Researcher: The target is a KH domain-containing protein from Cyanophyceae, possibly just one domain of it: MPDYATLTRLLIEPLVEDPASLHIDLEATCGGGRIWVRVSFDNQDKGRVFGRGGRTLTAIRQILISSALMVGQRLNVEVHNPMARPDHPSRRGDWA

The starting nanobody, numbered sequentially like the target, is: EVQLVESGGGLVQAGGSLRLSCVASGITVSKAILAWYRQPPGNERDWVATIVREYLIYADSVKGRFTVSRDNAKNTLYLQMNSLEPEDTATYYCWDFPRDIWGQGTLVTVSS

Computed backbone of the complex, before any changes:
């Protein structure tokens, strides 16, 4: 199984000012068939992590999803603002 | 001051092979996160492959046909393209992931 936490850190850490602000959480559901990668970082770095038109984040998602497909897993990336409200009504099972 | 310069593009027949180079300056290729993208005529840029440390990740459309590698002594990233198809016709770009810096691109034309 790919080390999704290490790969995610390798991709995002260069985009954030303070590496200590980068938090990555992994959750496996559906008996291990689905991987949730949850990422949070300082709001000041949002522009760099998302990139122009969201291009950088899209690239990160593509890389991680392709890595998971190689071993028959499905993968989702969730990005959370540390200051985001945790009680958004449409949120289901997400953390903040 | 970071620069990426692609080369090696050209005209090749379907089924053929071609190797592209991306020479970097201002960054060290072995420590960088670098990607190949391509822009077919009249279309948006599409992701081709990414190299980060020991991880090599490819788009499904090129998996098994394209290979990314480095030459750290020449500070150069390569894209080896085999079994080329007409839909691989595009301008190929090297991208420095964290700095959002692109090279000028190199044109690959695959004739049938």
């Amino acid at each position: 199984m790919p080390d999704y936490a290490t790969l995610t850190r390798l991709l995002i850490e260069p985009l954030v000012e303070d590496p200590a602000s980068l938090h990555i959480d992994l959750e496996a559901t559906c008996g291990g068939g689905r991987i949730w990668v949850r990422v949070s970082f300082d709001n000041q770095d949002k522009g760099r992590v998302f990139g122009r038109g969201g291009r950088t984040l899209t690239a990160i998602r593509q890389i991680l999803i392709s890595s998971a497909l190689m071993v028959g897993q499905r993968l989702n990336v969730e990005v959370h603002n540390p200051m985001a409200r945790p009680d958004h009504p449409s949120r289901r099972g997400d953390w903040a | 001051e970071v620069q990426l310069v692609e080369s090696g593009g050209g005209l090749v027949q379907a089924g053929g092979s071609l190797r592209l180079s991306c020479v970097a300056s201002g960054i060290t290729v072995s420590k960088a996160i670098l990607a190949w993208y391509r822009q077919p005529p009249g279309n948006e840029r599409d992701w081709v492959a990414t190299i980060v440390r020991e991880y090599l990740i490819y788009a499904d459309s090129v998996k098994g046909r394209f290979t990314v590698s480095r030459d750290n002594a020449k500070n150069t990233l390569y894209l080896q393209m085999n079994s080329l198809e007409p839909e691989d016709t595009a301008t190929y770009y090297c991208w420095d992931f964290p700095r959002d810096i692109w090279g000028q691109g190199t044109l690959v034309t695959v004739s049938s």

Modeller: All structures and binding effects here are model predictions, and experiments might show something different.

Researcher: The first step gives the binder valine in place of Ile33 and threonine in place of Trp95. The isoleucine rests against the target's Leu11, the tryptophan against its Ala59. What happens?

Modeller: The pair is predicted to bind better and becomes the template for further mutations. Val33 only grazes the target's Leu10 and Leu11, Thr95 has no lasting contact, and binder Asp100 loses its salt bridge to target Arg55. Binder Ile57 does gain target Leu7, and binder Phe97 trades target Leu11 for Ala59, but the contacts don't clearly explain the improvement.

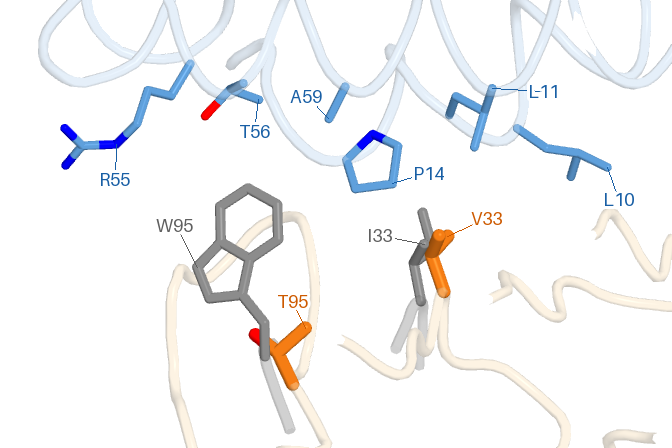
Valine in place of Ile33 and threonine in place of Trp95 near target Leu11 and Ala59, with old side chains gray, new ones orange and target residues blue. Only one of the repeated predictions is pictured each time, with dashes for its possible hydrogen bonds; a bond that most other predictions lack is treated as absent in the text.

Researcher: Next, in the binder's CDR3 loop, come tryptophan in place of Thr95, leucine in place of Phe97 and valine in place of Pro98. Thr95 has no stable partner, Phe97 touches target Thr56, Ala59 and Ile60, and Pro98 meets target Pro14.

Modeller: This ranks better, and all three carry forward. Trp95 lies against the target's Arg55 and Ala59, Leu97 against Leu15 and Thr56, and Val98 against Pro14 and Leu15. The binder's Asp100 salt bridge also returns. Extending nonpolar contact to target Leu15 may help, though no single mutation can be credited.

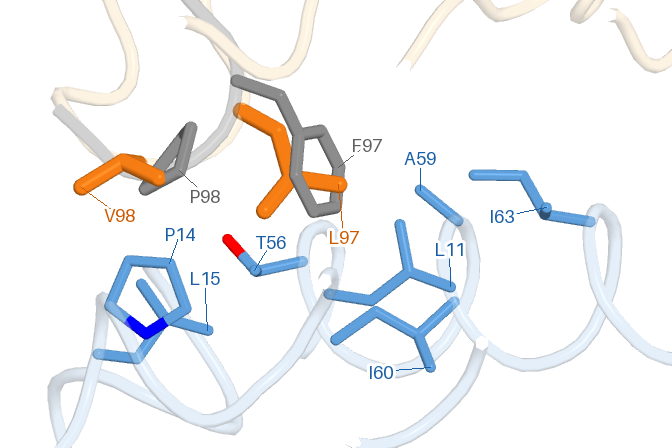
Leucine in place of Phe97 and valine in place of Pro98, near target Pro14, Leu15 and Thr56.

Researcher: What about valine in place of the binder's Ile57, which lies along target Ile63, Ser66 and Ser67?

Modeller: It ranks about the same, so the template stays. Valine gives up Ser67 but keeps Ile63 and Ser66, suggesting that a smaller hydrocarbon side chain suffices against this helix.

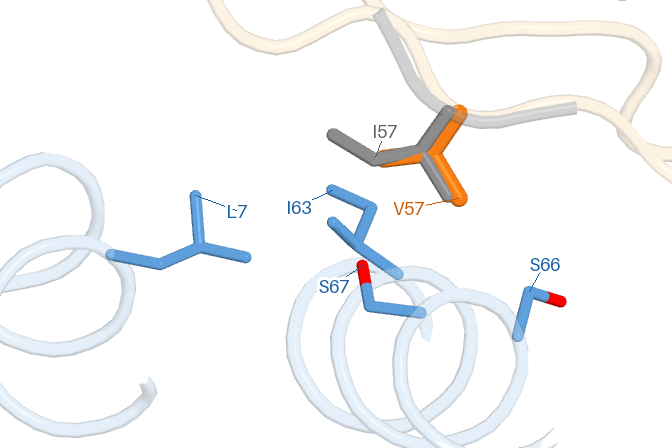
Valine in place of Ile57, beside target Ile63, Ser66 and Ser67.

Researcher: And proline in place of binder Leu97, whose partners are target Leu15 and Thr56?

Modeller: Predicted binding is far weaker, with no reliable placement on the target. Proline has less reach and restricts the backbone, so it may distort the loop.

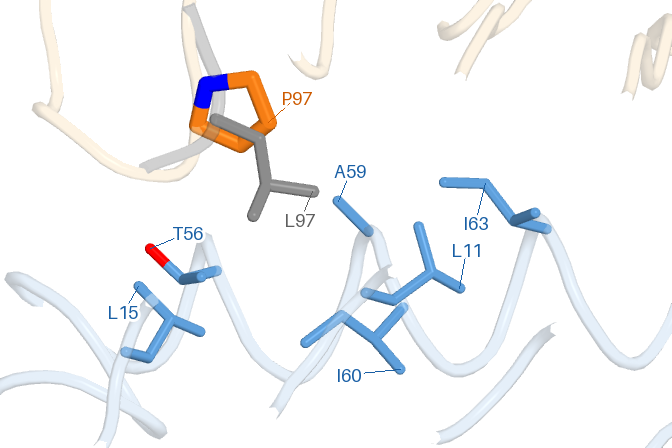
Proline in place of Leu97, overlaid on the earlier pose near target Leu15 and Thr56.

Researcher: Binder Val33, in CDR1, just brushes target Leu10 and Leu11. How does alanine in place of Val33 fare?

Modeller: It ranks far worse, and the complex's geometry becomes uncertain. Even that light contact may matter, with alanine too small to fill the space beside the leucines.

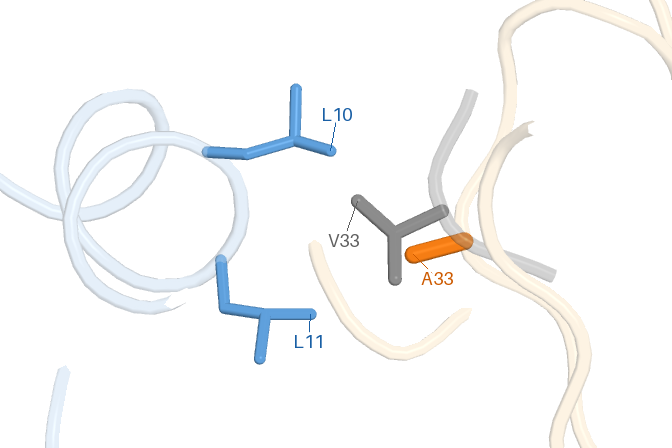
Alanine in place of Val33, near target Leu10 and Leu11.

Researcher: In the binder's CDR2, take phenylalanine in place of Arg53 and glutamate in place of Tyr55. Both original residues touch target Leu10, and the tyrosine also covers Leu7.

Modeller: That variant is predicted to bind much worse, with no trustworthy pose. A carboxylate against leucines is plausibly unfavorable, but the two mutations can't be separated.

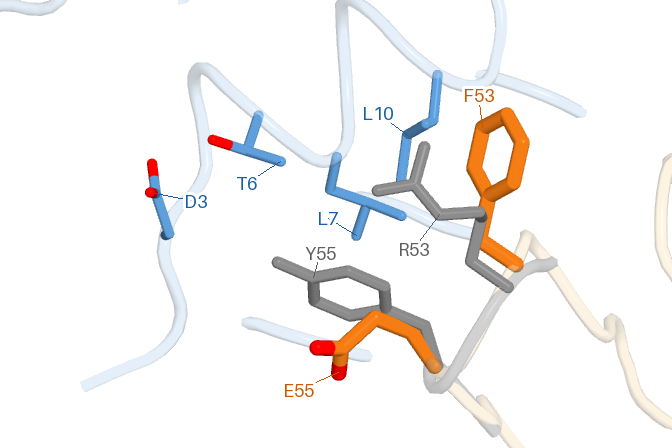
Glutamate in place of Tyr55 and phenylalanine in place of Arg53, overlaid on the earlier pose near target Leu7 and Leu10.

Researcher: Suppose the binder has threonine in place of Ile57, the residue against target Ile63, Ser66 and Ser67.

Modeller: Then it ranks far worse. Only the Ile63 contact survives. Threonine is shaped much like the tolerated valine, so its polar hydroxyl is the likely problem beside the target's isoleucine.

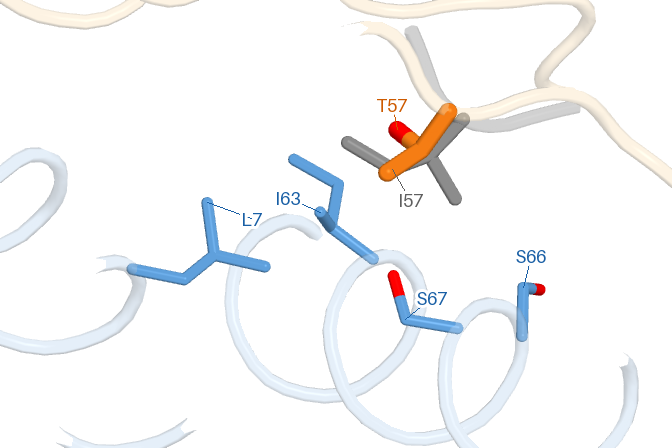
Threonine in place of Ile57, beside target Ile63, Ser66 and Ser67.

Researcher: What of asparagine in place of binder Leu97, which touches target Leu15 and Thr56?

Modeller: It is predicted to bind far more weakly, and no convincing complex emerges. Asparagine is close to leucine in size, but its amide is probably costly to bury here. Like the proline result, this suggests the site needs leucine's nonpolar reach.

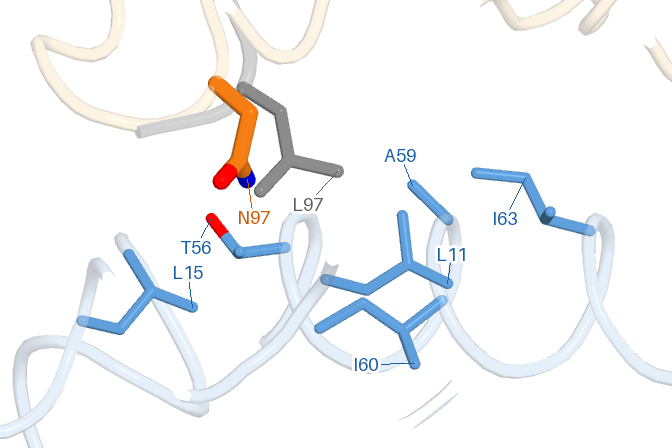
Asparagine in place of Leu97, overlaid on the earlier pose near target Leu15 and Thr56.

Researcher: This step combines arginine in place of Val33, glutamine in place of Tyr58 and alanine in place of Asp100. Val33 skims target Leu10 and Leu11, Tyr58 skims target Ser66, and Asp100 forms salt bridges with target Arg52 and Arg55.

Modeller: Together they rank far worse. Arg33 touches target Leu10 and hydrogen-bonds to its backbone, Gln58 remains peripheral, and Ala100 holds nothing steadily. Losing the salt bridges or putting a charge beside leucines could each outweigh the new hydrogen bond.

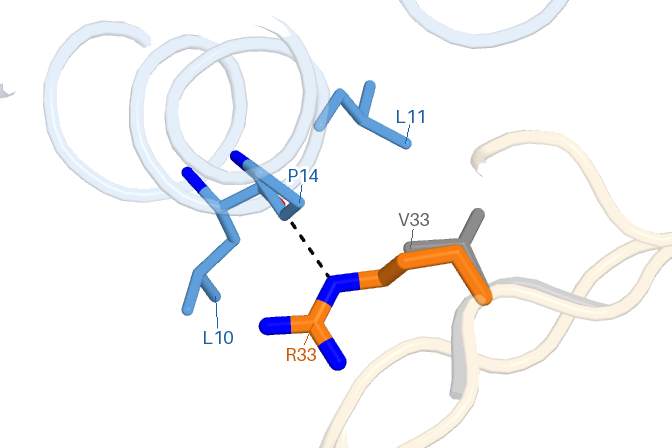
Arginine in place of Val33, near target Leu10, Leu11 and Pro14.

Researcher: How about leucine in place of binder Tyr55, whose ring covers target Leu7 and Leu10?

Modeller: The prediction is for much weaker binding. Leucine hardly reaches either residue, and binder Ile57 loses target Ser66 and Ser67. Being hydrophobic seems insufficient without tyrosine's length and broad face.

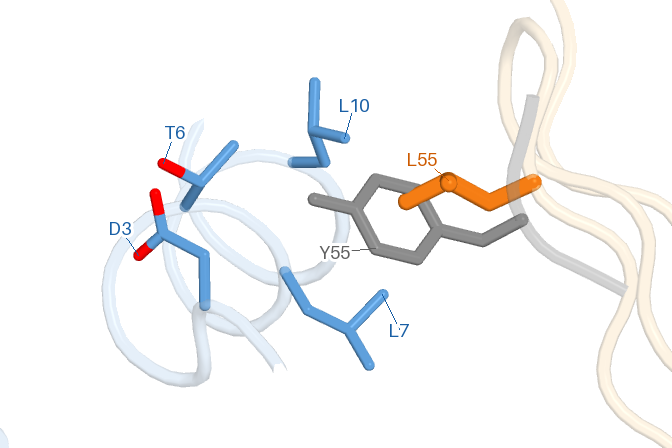
Leucine in place of Tyr55, near target Leu7 and Leu10.

Researcher: Now consider isoleucine in place of binder Val33, with its faint contact to target Leu10 and Leu11.

Modeller: This is predicted to bind more tightly and becomes the template. The restored Ile33 sits firmly against target Leu11, although binder Ile57 loses target Ser67. The extra carbon probably fills a gap, consistent with isoleucine ranking above valine and valine above alanine in this background.

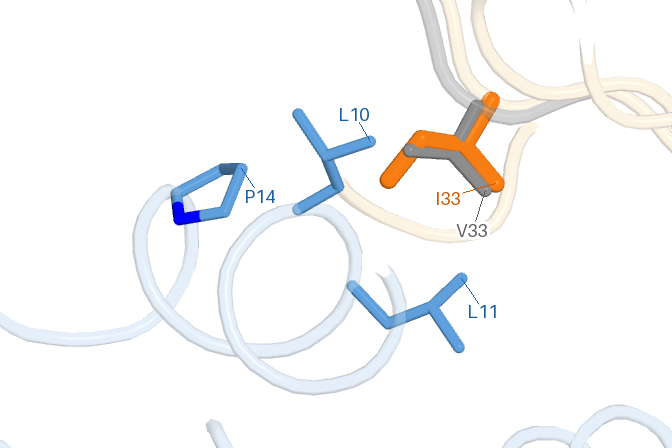
Isoleucine in place of Val33, near target Leu10 and Leu11.

Researcher: Then come proline in place of Ile33 and phenylalanine in place of Tyr55. The old residues meet target Leu11 and the target's Leu7 and Leu10, respectively.

Modeller: The combination ranks far worse. Pro33 only brushes target Leu10 and Leu11, while Phe55 keeps the tyrosine's partners and adds target Thr6. The loosened Leu11 contact may be responsible, but the missing hydroxyl could also contribute.

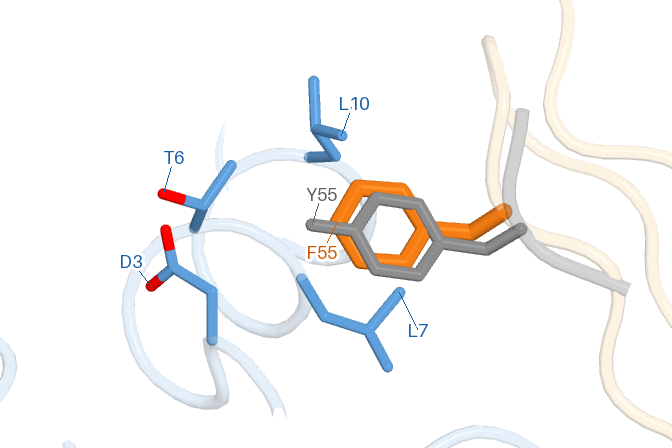
Phenylalanine in place of Tyr55, near target Thr6, Leu7 and Leu10.

Researcher: What follows from arginine in place of Tyr55 and valine in place of Trp95? Tyr55 lies over target Leu7 and Leu10, and Trp95 over target Arg55 and Ala59.

Modeller: The nanobody is predicted to bind far worse. It adopts a different pose, where neither new residue keeps a stable contact. Removing aromatic rings from two separate patches may leave too little to hold the original orientation.

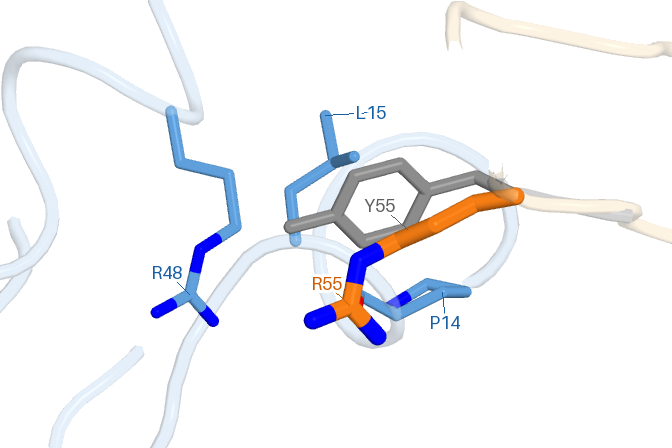
Arginine in place of Tyr55, with the old binder overlaid on the new pose and target Pro14, Leu15 and Arg48 drawn.

Researcher: Take tyrosine in place of Val98 and serine in place of Asp100. Val98 nestles against target Pro14 and Leu15, while Asp100 touches and pairs its charge with target Arg55.

Modeller: That ranks far worse, and the binding mode is unresolved. Tyrosine may be too bulky here, and serine cannot form a salt bridge; either could be the cause.

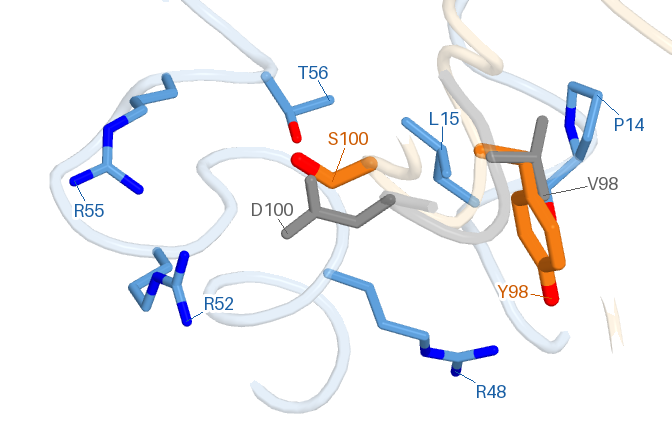
Tyrosine in place of Val98 and serine in place of Asp100, near target Pro14, Leu15 and Arg55.

Researcher: Another step brings phenylalanine in place of Arg53, methionine in place of Tyr58 and serine in place of Val98. On the target, Arg53 touches Leu10, Tyr58 grazes Ser66, and Val98 meets Pro14 and Leu15.

Modeller: Much weaker binding is predicted. Phe53 keeps target Leu10, Met58 has no regular partner, and Ser98 scarcely reaches target Pro14 and Leu15. Binder Ile57 and Leu97 gain target Ser67 and Ile60, respectively. The small, polar serine is a plausible cause, though it isn't isolated.

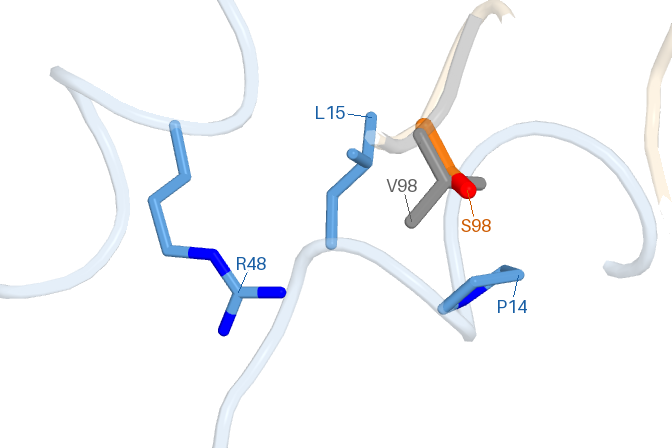
Serine in place of Val98, near target Pro14 and Leu15.

Researcher: And phenylalanine in place of Tyr55 with isoleucine in place of Leu97? Tyr55 covers target Leu7 and Leu10, and in this template Leu97 rests on target Thr56.

Modeller: This pair ranks worse. Phe55 again adds target Thr6, and binder Ile57 gains target Ser67, but Ile97 only skims target Thr56 and Ile63. Isoleucine's earlier branching may fit poorly, although phenylalanine's own effect remains unknown.

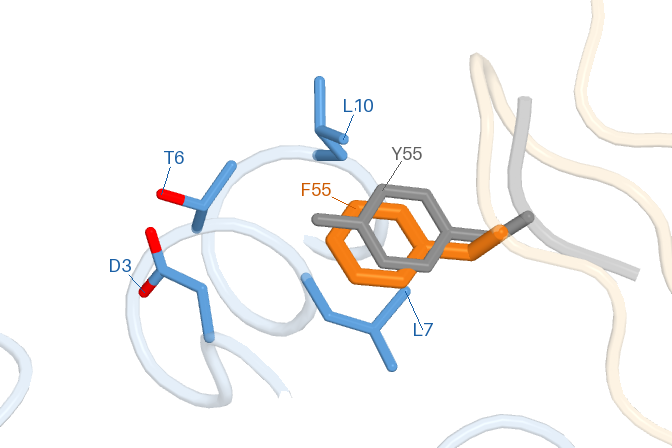
Phenylalanine in place of Tyr55, beside target Thr6, Leu7 and Leu10.

Researcher: What about isoleucine in place of Thr50, which touches target Ile63, plus histidine in place of Tyr55, which touches target Leu7 and Leu10?

Modeller: The variant is predicted to bind far more weakly. Ile50 keeps target Ile63, but His55 retains just a trace of contact with target Leu10. Binder Ile57 trades target Ser66 for Leu7, and binder Trp95 loses target Arg55. Histidine's smaller, more polar ring may cover the leucines poorly, though Ile50 could share the blame.

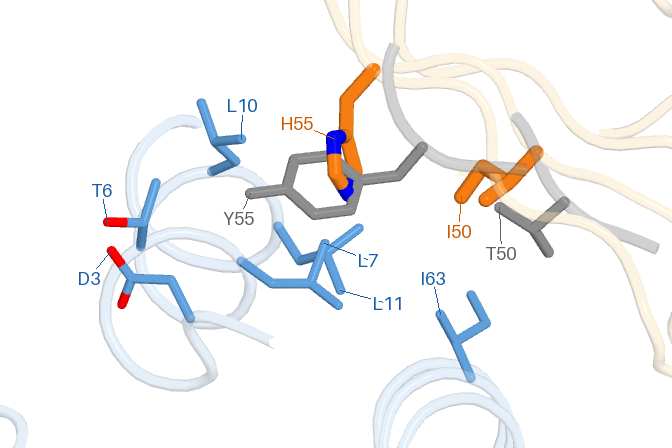
Histidine in place of Tyr55 and isoleucine in place of Thr50, near target Leu7, Leu10 and Ile63.

Researcher: How does the binder do with asparagine in place of Thr50, next to target Ile63?

Modeller: It ranks worse. Asn50 still touches Ile63, binder Val52 and Ile57 gain target Leu7, and Ile57 also reaches target Ser67. The contacts don't explain the drop; perhaps an amide suits this nonpolar spot less than threonine does.

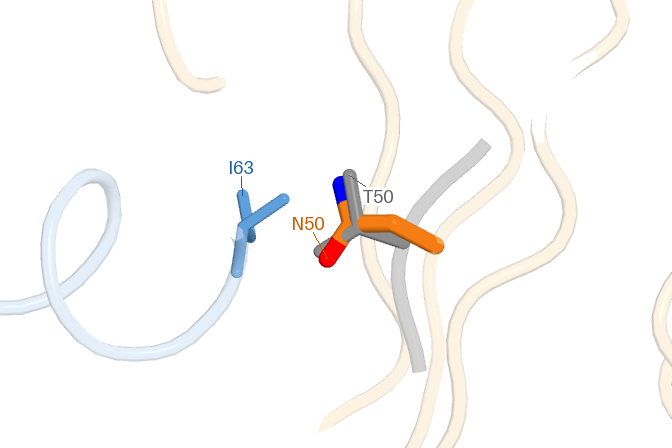
Asparagine in place of Thr50, beside target Ile63.

Researcher: Consider glutamate in place of Ile57 and histidine in place of Asp100. Ile57 lies against target Ile63 and Ser66, and Asp100 forms its salt bridge with target Arg55.

Modeller: Predicted binding is far worse, without a dependable pose. The pair puts a charge at a nonpolar contact and removes the charge that complements the target's arginine, and both probably hurt.

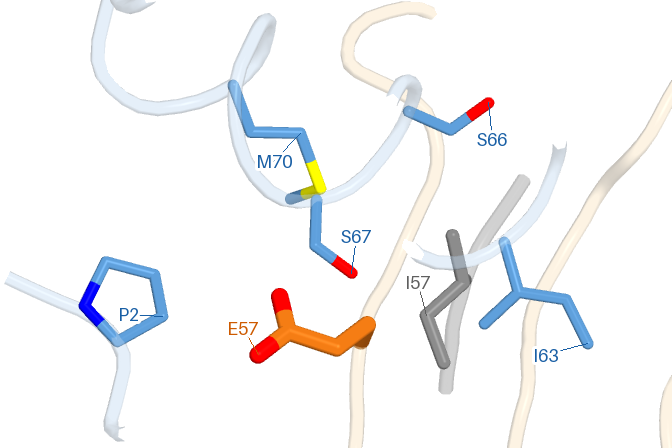
Glutamate in place of Ile57, near target Ile63, Ser66 and Ser67.

Researcher: Which design comes out best overall?

Modeller: The template from step eleven ranks far better than the start and has a confidently predicted interface. Since binder positions 33 and 95 revert, its only net mutations are leucine in place of Phe97 and valine in place of Pro98. Its sequence is: EVQLVESGGGLVQAGGSLRLSCVASGITVSKAILAWYRQPPGNERDWVATIVREYLIYADSVKGRFTVSRDNAKNTLYLQMNSLEPEDTATYYCWDLVRDIWGQGTLVTVSS

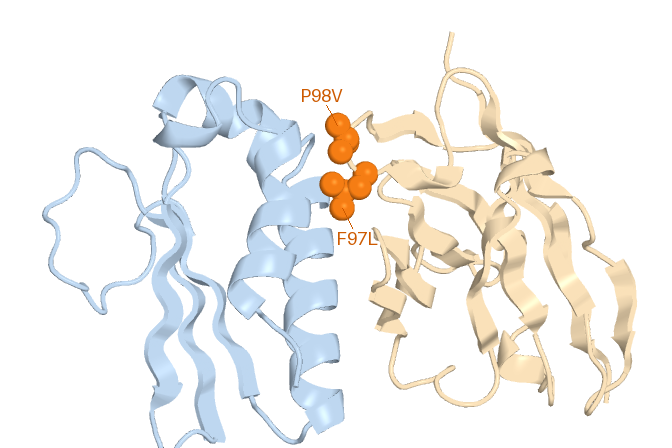
The whole final complex, with the target pale blue, the binder pale orange and side chains that differ from the start as orange spheres.

Researcher: So what does this target want from a binder?

Modeller: The predictions favor well-fitted nonpolar side chains across its helices. The target's Leu7, Leu10 and Leu11 are covered by binder Ile33, Val52, Arg53 and Tyr55, with isoleucine preferred at 33 and no replacement tried matching tyrosine at 55. Around target Ile63, the binder uses its unvaried framework Trp47, Thr50, and isoleucine or valine at 57.

In CDR3, the predictions favor Leu97 against target Thr56 and Val98 against target Pro14 and Leu15. Binder Trp95 covers target Arg55 and Ala59, while binder Asp100 supplies a negative charge for that arginine, though neither is varied alone.

They argue against shrinking binder positions 33 or 55, putting polar groups at 57 or 97, using proline at 97 or asparagine at 50, and, less certainly, giving up the salt bridge.